User: How can a small helical binder hold a site where exposed hydrocarbon side chains sit beside charged ones? The target is a bacterial HPr domain-containing protein.

Target sequence: MKPLEKELTVNNPNGVHGRVASHLARIAGTYDATVHIVYEKTAIDCTAILDVLSMGLVYGTRLKIRIGGRERKKAMAEVEKLFFRRDDP

Starting minibinder: MLSPEDEKILLKKLKKVIKRFRKKGLDFSEDDIEDLVEALKNSEEFQALKLSPGSDSPMTKDEFRAIVLKAKKEVEEELKNQ

This is the structural model for those sequences.
Amino acid sequence: MKPLEKELTVNNPNGVHGRVASHLARIAGTYDATVHIVYEKTAIDCTAILDVLSMGLVYGTRLKIRIGGRERKKAMAEVEKLFFRRDDP
Amino acid sequence: MLSPEDEKILLKKLKKVIKRFRKKGLDFSEDDIEDLVEALKNSEEFQALKLSPGSDSPMTKDEFRAIVLKAKKEVEEELKNQ
Repeated sequence: MKPLEKELTVNNPNGVHGRVASHLARIAGTYDATVHIVYEKTAIDCTAILDVLSMGLVYGTRLKIRIGGRERKKAMAEVEKLFFRRDDP
Repeated sequence: MLSPEDEKILLKKLKKVIKRFRKKGLDFSEDDIEDLVEALKNSEEFQALKLSPGSDSPMTKDEFRAIVLKAKKEVEEELKNQ
């Protein structure tokens, strides 16, 4: 089963900080799906919150989201909603 | 409360996050501390951490907060020595 990939932009002025990273990890844990952030040739499993936070993803950053698994479409929709937000979730 | 090895690993990771904030010119405020504590408590990665080997109790928010505060203090001390 081929994973979905989509380029998204960080729209939160504070970047991918604690609340955004926590929400992203919750999405990755809710669905039968494996969610990765791909940035600067590095792929990080979104359940690894501290690794995600350490990437330093600031406002305006473009990155790829790669989602595999049975519920990859549902997970991608939730990730898109999260990244479209300009406020904390 | 964690094994010394697990605590060392967690502290190193937390310090990296805090240093990223400081490098970006952001203060790591009380709100940032509580956001990180909540993220750690709710993450699948850390939900199974225990106070010690053989303990059945998962770490509490207060225990996560203590480690985050320790990491913040260590980063602040390292920056004073630069």

Model: It has to cover the greasy surface without stranding polar groups away from water. The target offers I49, L50 and L53, bordered by S54, M55 and G56, along with the positive R19. The binder starts with its first helix along target L50 to V58, its second reaching R19, and its third beside I49 and L50. All structures and binding outcomes here are computational estimates, and none has been measured.

User: What happens with L10F and D35F together in the binder?

Model: This mutant comes out behind the starting design in the prediction. L10, in the first helix, grazes target L50, while D35, in the second, lies against target G18 and forms a salt bridge with R19. Phenylalanine cannot supply that charge pairing, but the mutant has no reliable placement, and neither replacement can be blamed individually.

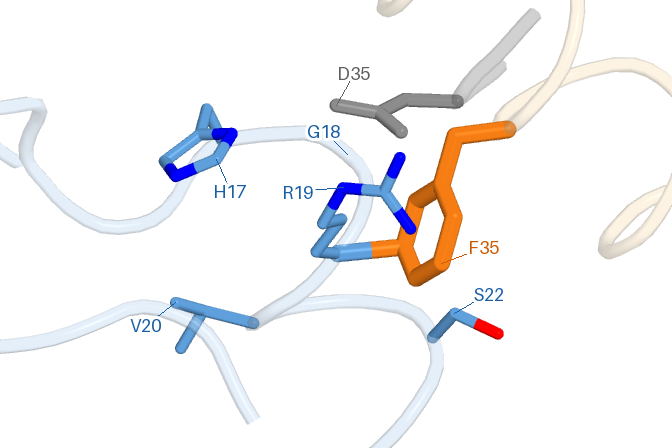
D35F near target H17, G18, R19 and S22, with the old side chain gray, the new one orange and target residues blue. Here and below, any dashes link polar atoms that lie close in one sampled model; the discussion ignores those that don't recur across predictions.

User: And L10A alone?

Model: It ranks lower, and its position on the target becomes uncertain. Leucine only brushes target L50, so its bulk may matter more for supporting the binder's own helices.

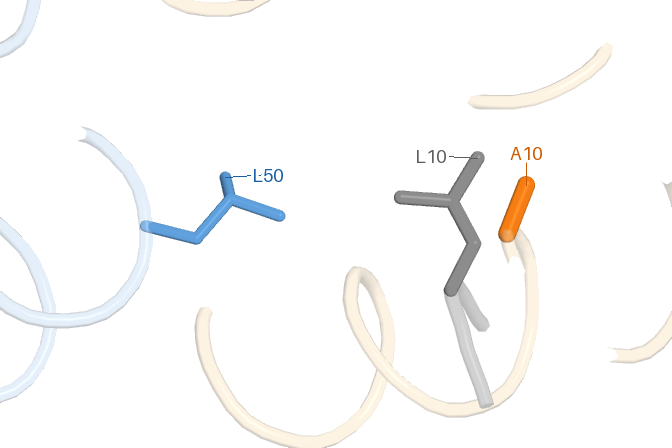
L10A beside target L50.

User: What about F21Y with S43R?

Model: The pair comes out ahead in the prediction and becomes the running best. In the first helix, F21 skims target H17, while Y21 lightly reaches V16 and L53 too. In the third, S43 grazes target I49, but R43 finds no lasting partner. Elsewhere, binder L36 gains target L53 and binder L49 gains target L50, while L40 and F46 lose that leucine and E45 loses its hydrogen bond to the target I49 backbone. The binder may sit differently, though either replacement could be responsible.

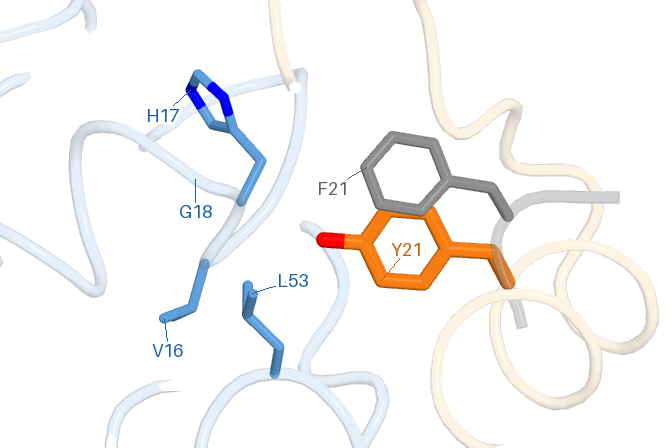
F21Y near target V16, H17, G18 and L53.

User: How does V17S fare on that background?

Model: It falls far behind in the prediction. V17, in the first helix, rests against target L53 and S54, whereas the serine mutant has no dependable bound arrangement. A small hydroxyl side chain is probably a poor substitute for hydrocarbon here.

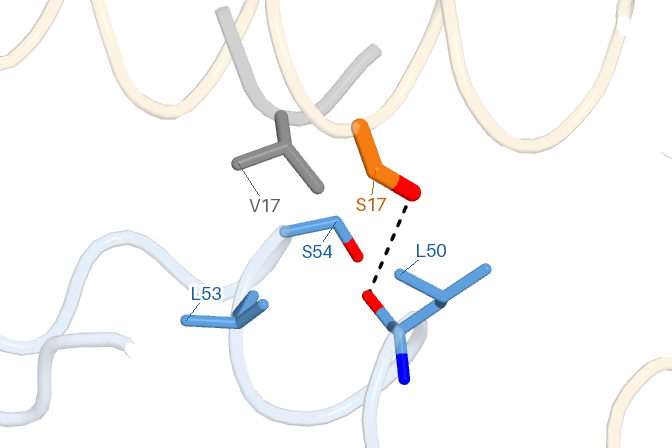
V17S with target L50, L53 and S54.

User: What does D35E do?

Model: It is computed to be unfavorable. Aspartate touches target G18 and pairs with R19, while glutamate loses those contacts and lies near the negative target D88. The extra methylene apparently puts the same charge in a less suitable place.

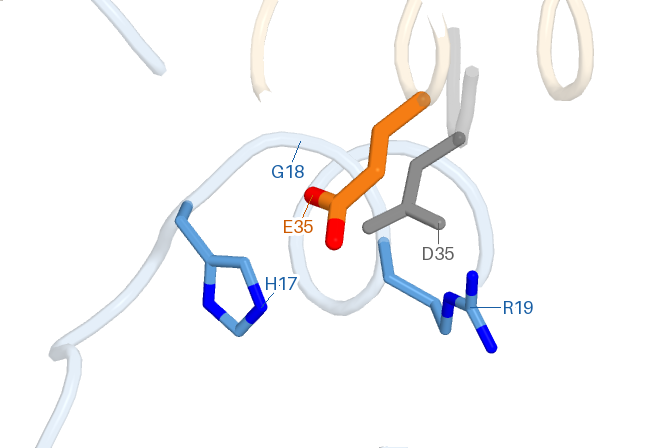
D35E near target H17, G18 and R19.

User: And D35N together with E45V?

Model: This mutant ranks about level, so the running best stays. N35 gives up the salt bridge but still touches target R19, and its backbone hydrogen-bonds to target S22. In the third helix, V45 settles against target A25 and I49, where glutamate only skimmed S22, R26 and I49. Binder D31 now pairs with R19, while binder R20 loses its contact with target M55. Gains and losses may cancel.

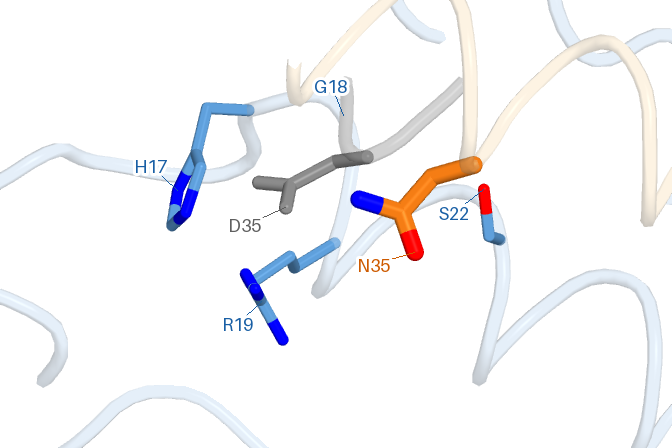
D35N near target H17, G18, R19 and S22.

User: What about V17I with E45D?

Model: Together they rank lower than the running best. I17 adds target L50 to valine's contacts with L53 and S54, while the shorter D45 loses glutamate's light touch on the target. Either crowding by isoleucine or the shortened acid might explain it.

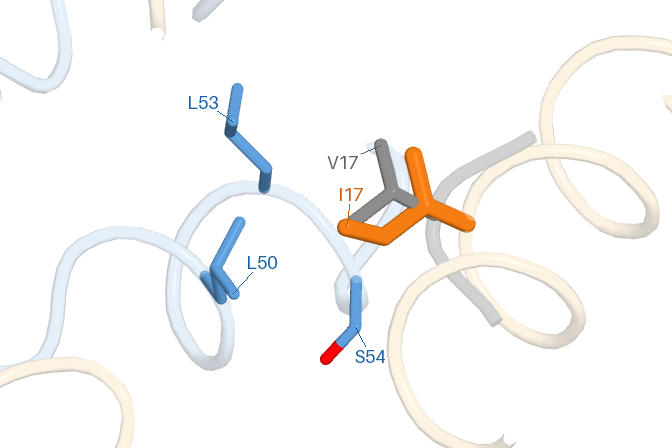
V17I with target L50, L53 and S54.

User: How does K50Q do, in a binder loop?

Model: It comes out behind in the prediction. Both side chains lie against target A48, but binder K24 loses a hydrogen bond to the target G56 backbone, and binder L49 leaves target L50. Removing the positive charge may shift the binder, though the local contact does not explain how.

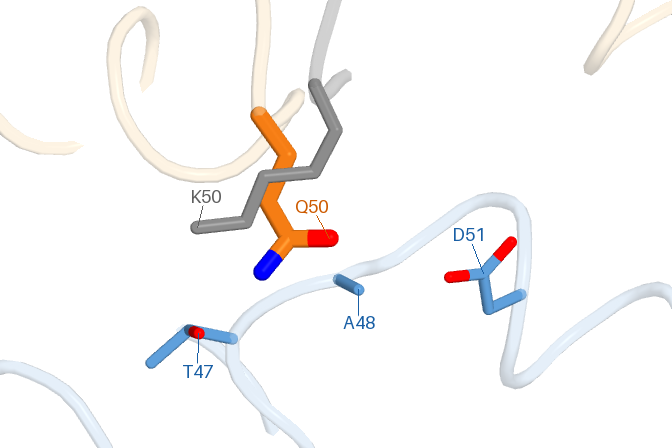
K50Q near target T47, A48 and D51.

User: And A39N?

Model: It is computed to be strongly unfavorable. A39, in the second helix, just reaches target S22, and with asparagine the complex cannot be placed with confidence. There may be too little room for a larger, polar group.

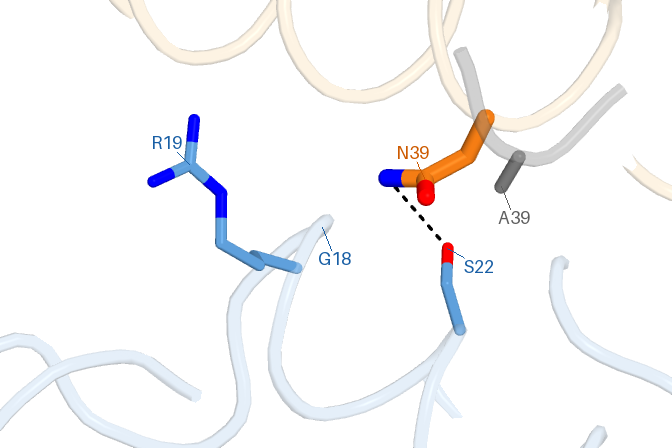
A39N near target G18, R19 and S22.

User: What happens with R20M?

Model: This mutant ranks far higher and becomes the running best. R20, in the first helix, lies against target S54 and M55 and hydrogen-bonds to the M55 backbone. Methionine gives up that bond, keeps both neighbors and adds target G56. A flexible, uncharged chain probably covers this surface without the cost of drawing a charge out of water.

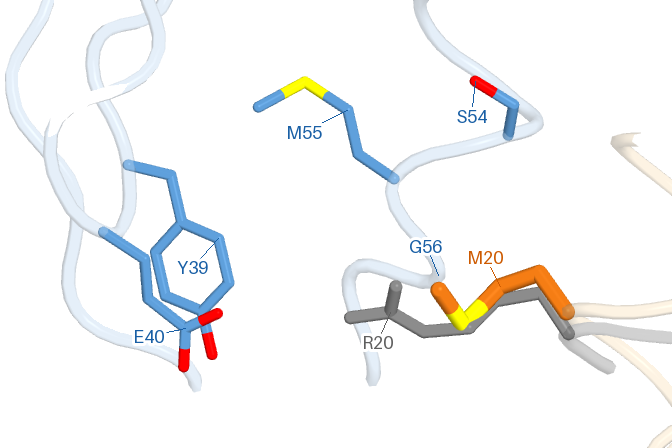
R20M near target Y39, E40, S54, M55 and G56.

User: With M20 carried forward, what about L10Y?

Model: The prediction puts it far behind. Tyrosine makes fuller contact with target L50 than leucine does, but binder L49 loses its own contact there. Since alanine also ranks lower, position 10 seems to need a particular fit rather than simply more or less bulk.

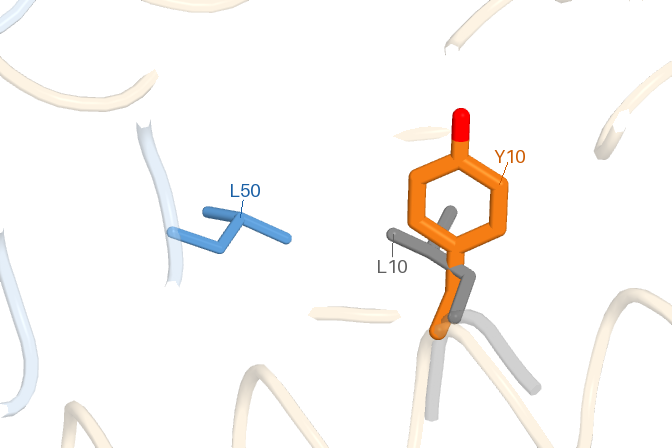
L10Y beside target L50.

User: And L49W in the binder's third helix?

Model: It ranks lower. Leucine and tryptophan both rest on target L50, so the contacts leave the difference unexplained. The broad, rigid ring may fit less comfortably.

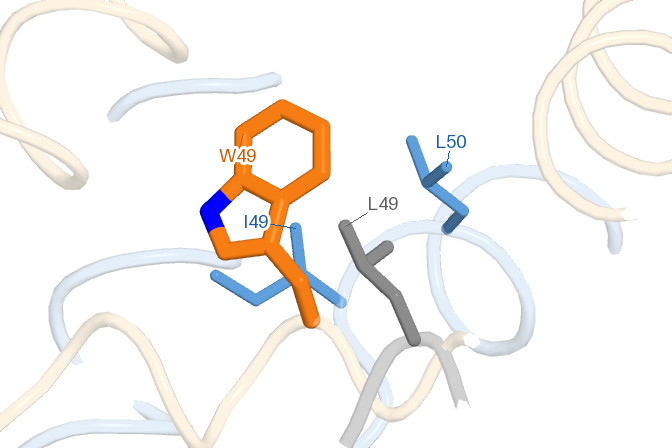
L49W beside target I49 and L50.

User: What does L14K do?

Model: It comes out far behind in the prediction. L14, in the first helix, meets target L50, and the lysine mutant has no trustworthy placement. Putting a charge against that hydrocarbon is probably costly.

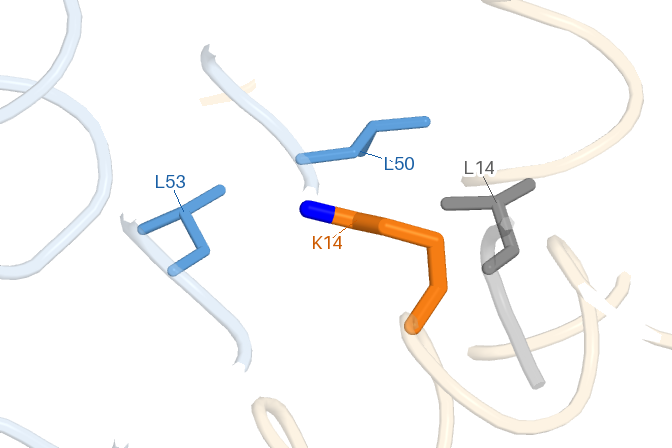
L14K near target L50 and L53.

User: And L14M?

Model: It leaves the ranking about unchanged and is not carried forward. Methionine keeps the contact with target L50, suggesting that another nonpolar chain of similar size can serve. Binder L36 takes over from D35 against target G18, and the salt bridge from D35 to target R19 disappears, so that bridge may not be indispensable.

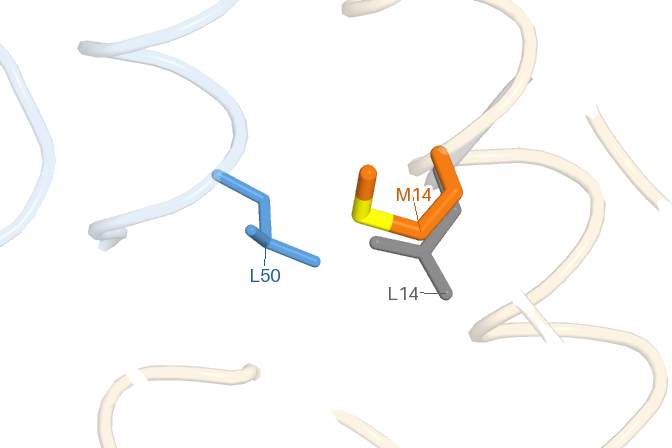
L14M beside target L50.

User: What about K16Q with Y21R, both in the first helix?

Model: The combination is computed to be strongly unfavorable. Q16 loses lysine's contact with target S54. R21 replaces tyrosine's light contacts by resting on target L53 and hydrogen-bonding to its backbone. Binder K24 gains a hydrogen bond to the target M55 backbone and binder L26 reaches target G56 and V58, but M20 loses G56. The new contacts evidently fail to compensate, and the two replacements cannot be separated.

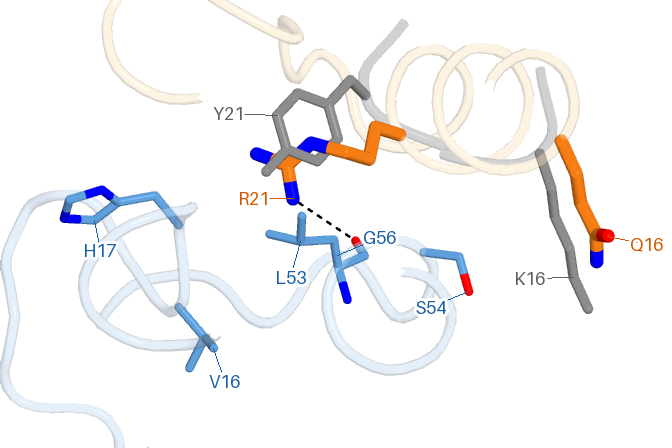
Y21R and K16Q near target V16, H17, L53, S54 and G56.

User: How does D35H fare?

Model: It ranks lower. Aspartate touches target G18 and R19, with a salt bridge and a hydrogen bond to the R19 backbone. Histidine still touches and hydrogen-bonds to R19, but loses G18 and leaves the charge pairing to binder D31. Taken with the glutamate and asparagine mutants, this suggests that compact size matters here.

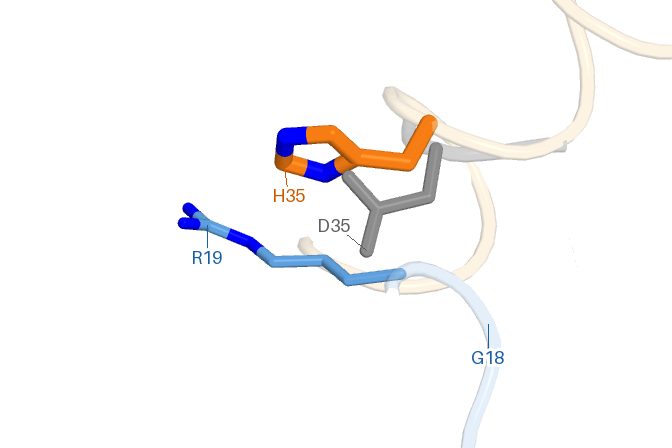
D35H beside target G18 and R19.

User: And V17H with D32Y?

Model: This mutant lands far behind in the prediction, with no reliable bound arrangement. In the running best, V17 nestles among target L50, L53 and S54, and D32, in the second helix, hydrogen-bonds to the target G18 backbone. A polar ring among the leucines or the loss of the small hydrogen-bond acceptor could each do harm.

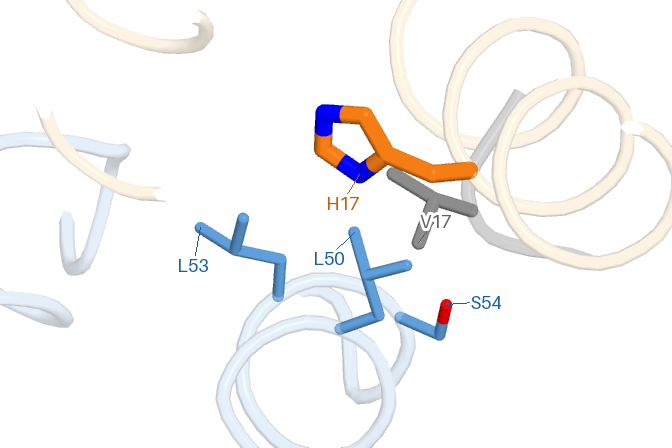
V17H with target L50, L53 and S54.

User: What about L14Q?

Model: It ranks far lower. Leucine's firm contact with target L50 dwindles to a graze. With methionine tolerated and lysine disfavored, the likely problem is polarity, even without a charge.

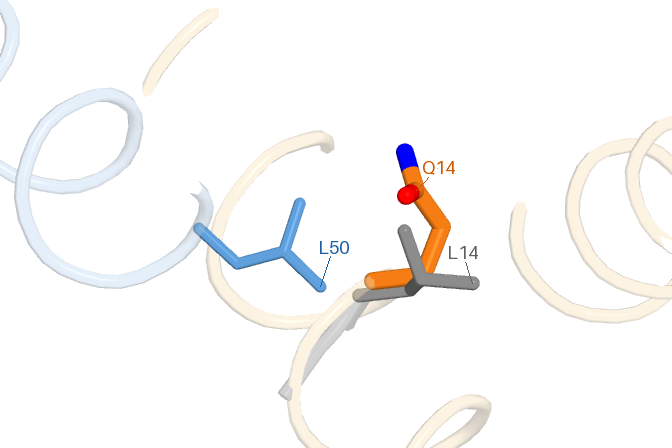
L14Q beside target L50.

User: And E45Q?

Model: It is computed to be favorable and becomes the running best. Glutamate rests against target A25, while glutamine keeps that contact, adds target I49 and hydrogen-bonds to the A25 backbone. The amide has similar reach but can donate a hydrogen bond, and its neutrality probably suits these nonpolar neighbors.

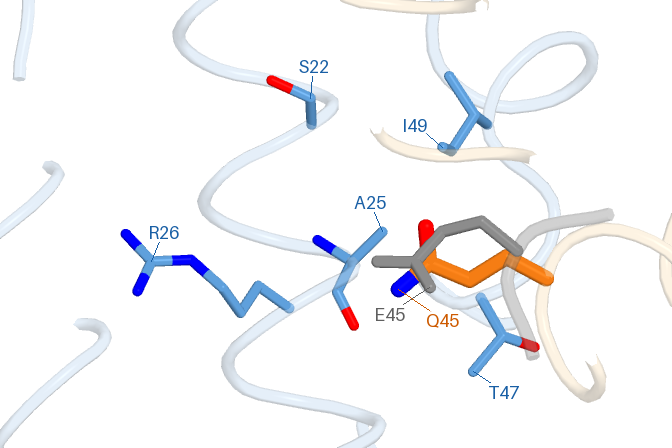
E45Q near target S22, A25, R26, T47 and I49.

User: Which design is best overall?

Model: The one carrying F21Y, S43R, R20M and E45Q ranks far higher than the start, with a confidently predicted interface.

Final sequence: MLSPEDEKILLKKLKKVIKMYRKKGLDFSEDDIEDLVEALKNREQFQALKLSPGSDSPMTKDEFRAIVLKAKKEVEEELKNQ

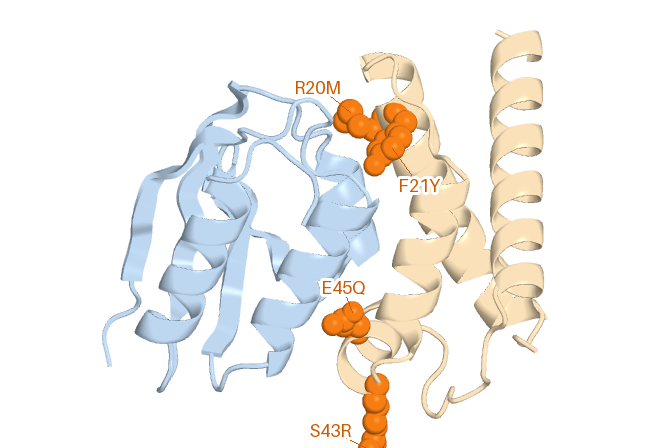
The final complex, with the target pale blue, the binder pale orange and side chains that differ from the start as orange spheres.

User: So what does this target want from a binder?

Model: The predictions favor nonpolar cover for target I49, L50 and L53, supplied by binder L14, V17, L36 and L49. They favor leucine or methionine at binder position 14, valine at 17, leucine at 10 and 49, and methionine at 20 against target S54 to G56. Y21 and R43 are supported only as a pair.

Around the edge, they favor a compact residue such as binder D35 at target R19, with D32 bonding to the target G18 backbone, and a neutral amide at binder position 45 beside target A25. They also favor keeping the small A39 and the positive K50 in the binder. The things to avoid, by these predictions, are polar side chains at binder positions 14 and 17, large rings at 10 and 49, and longer or bulkier side chains at 35 and 39.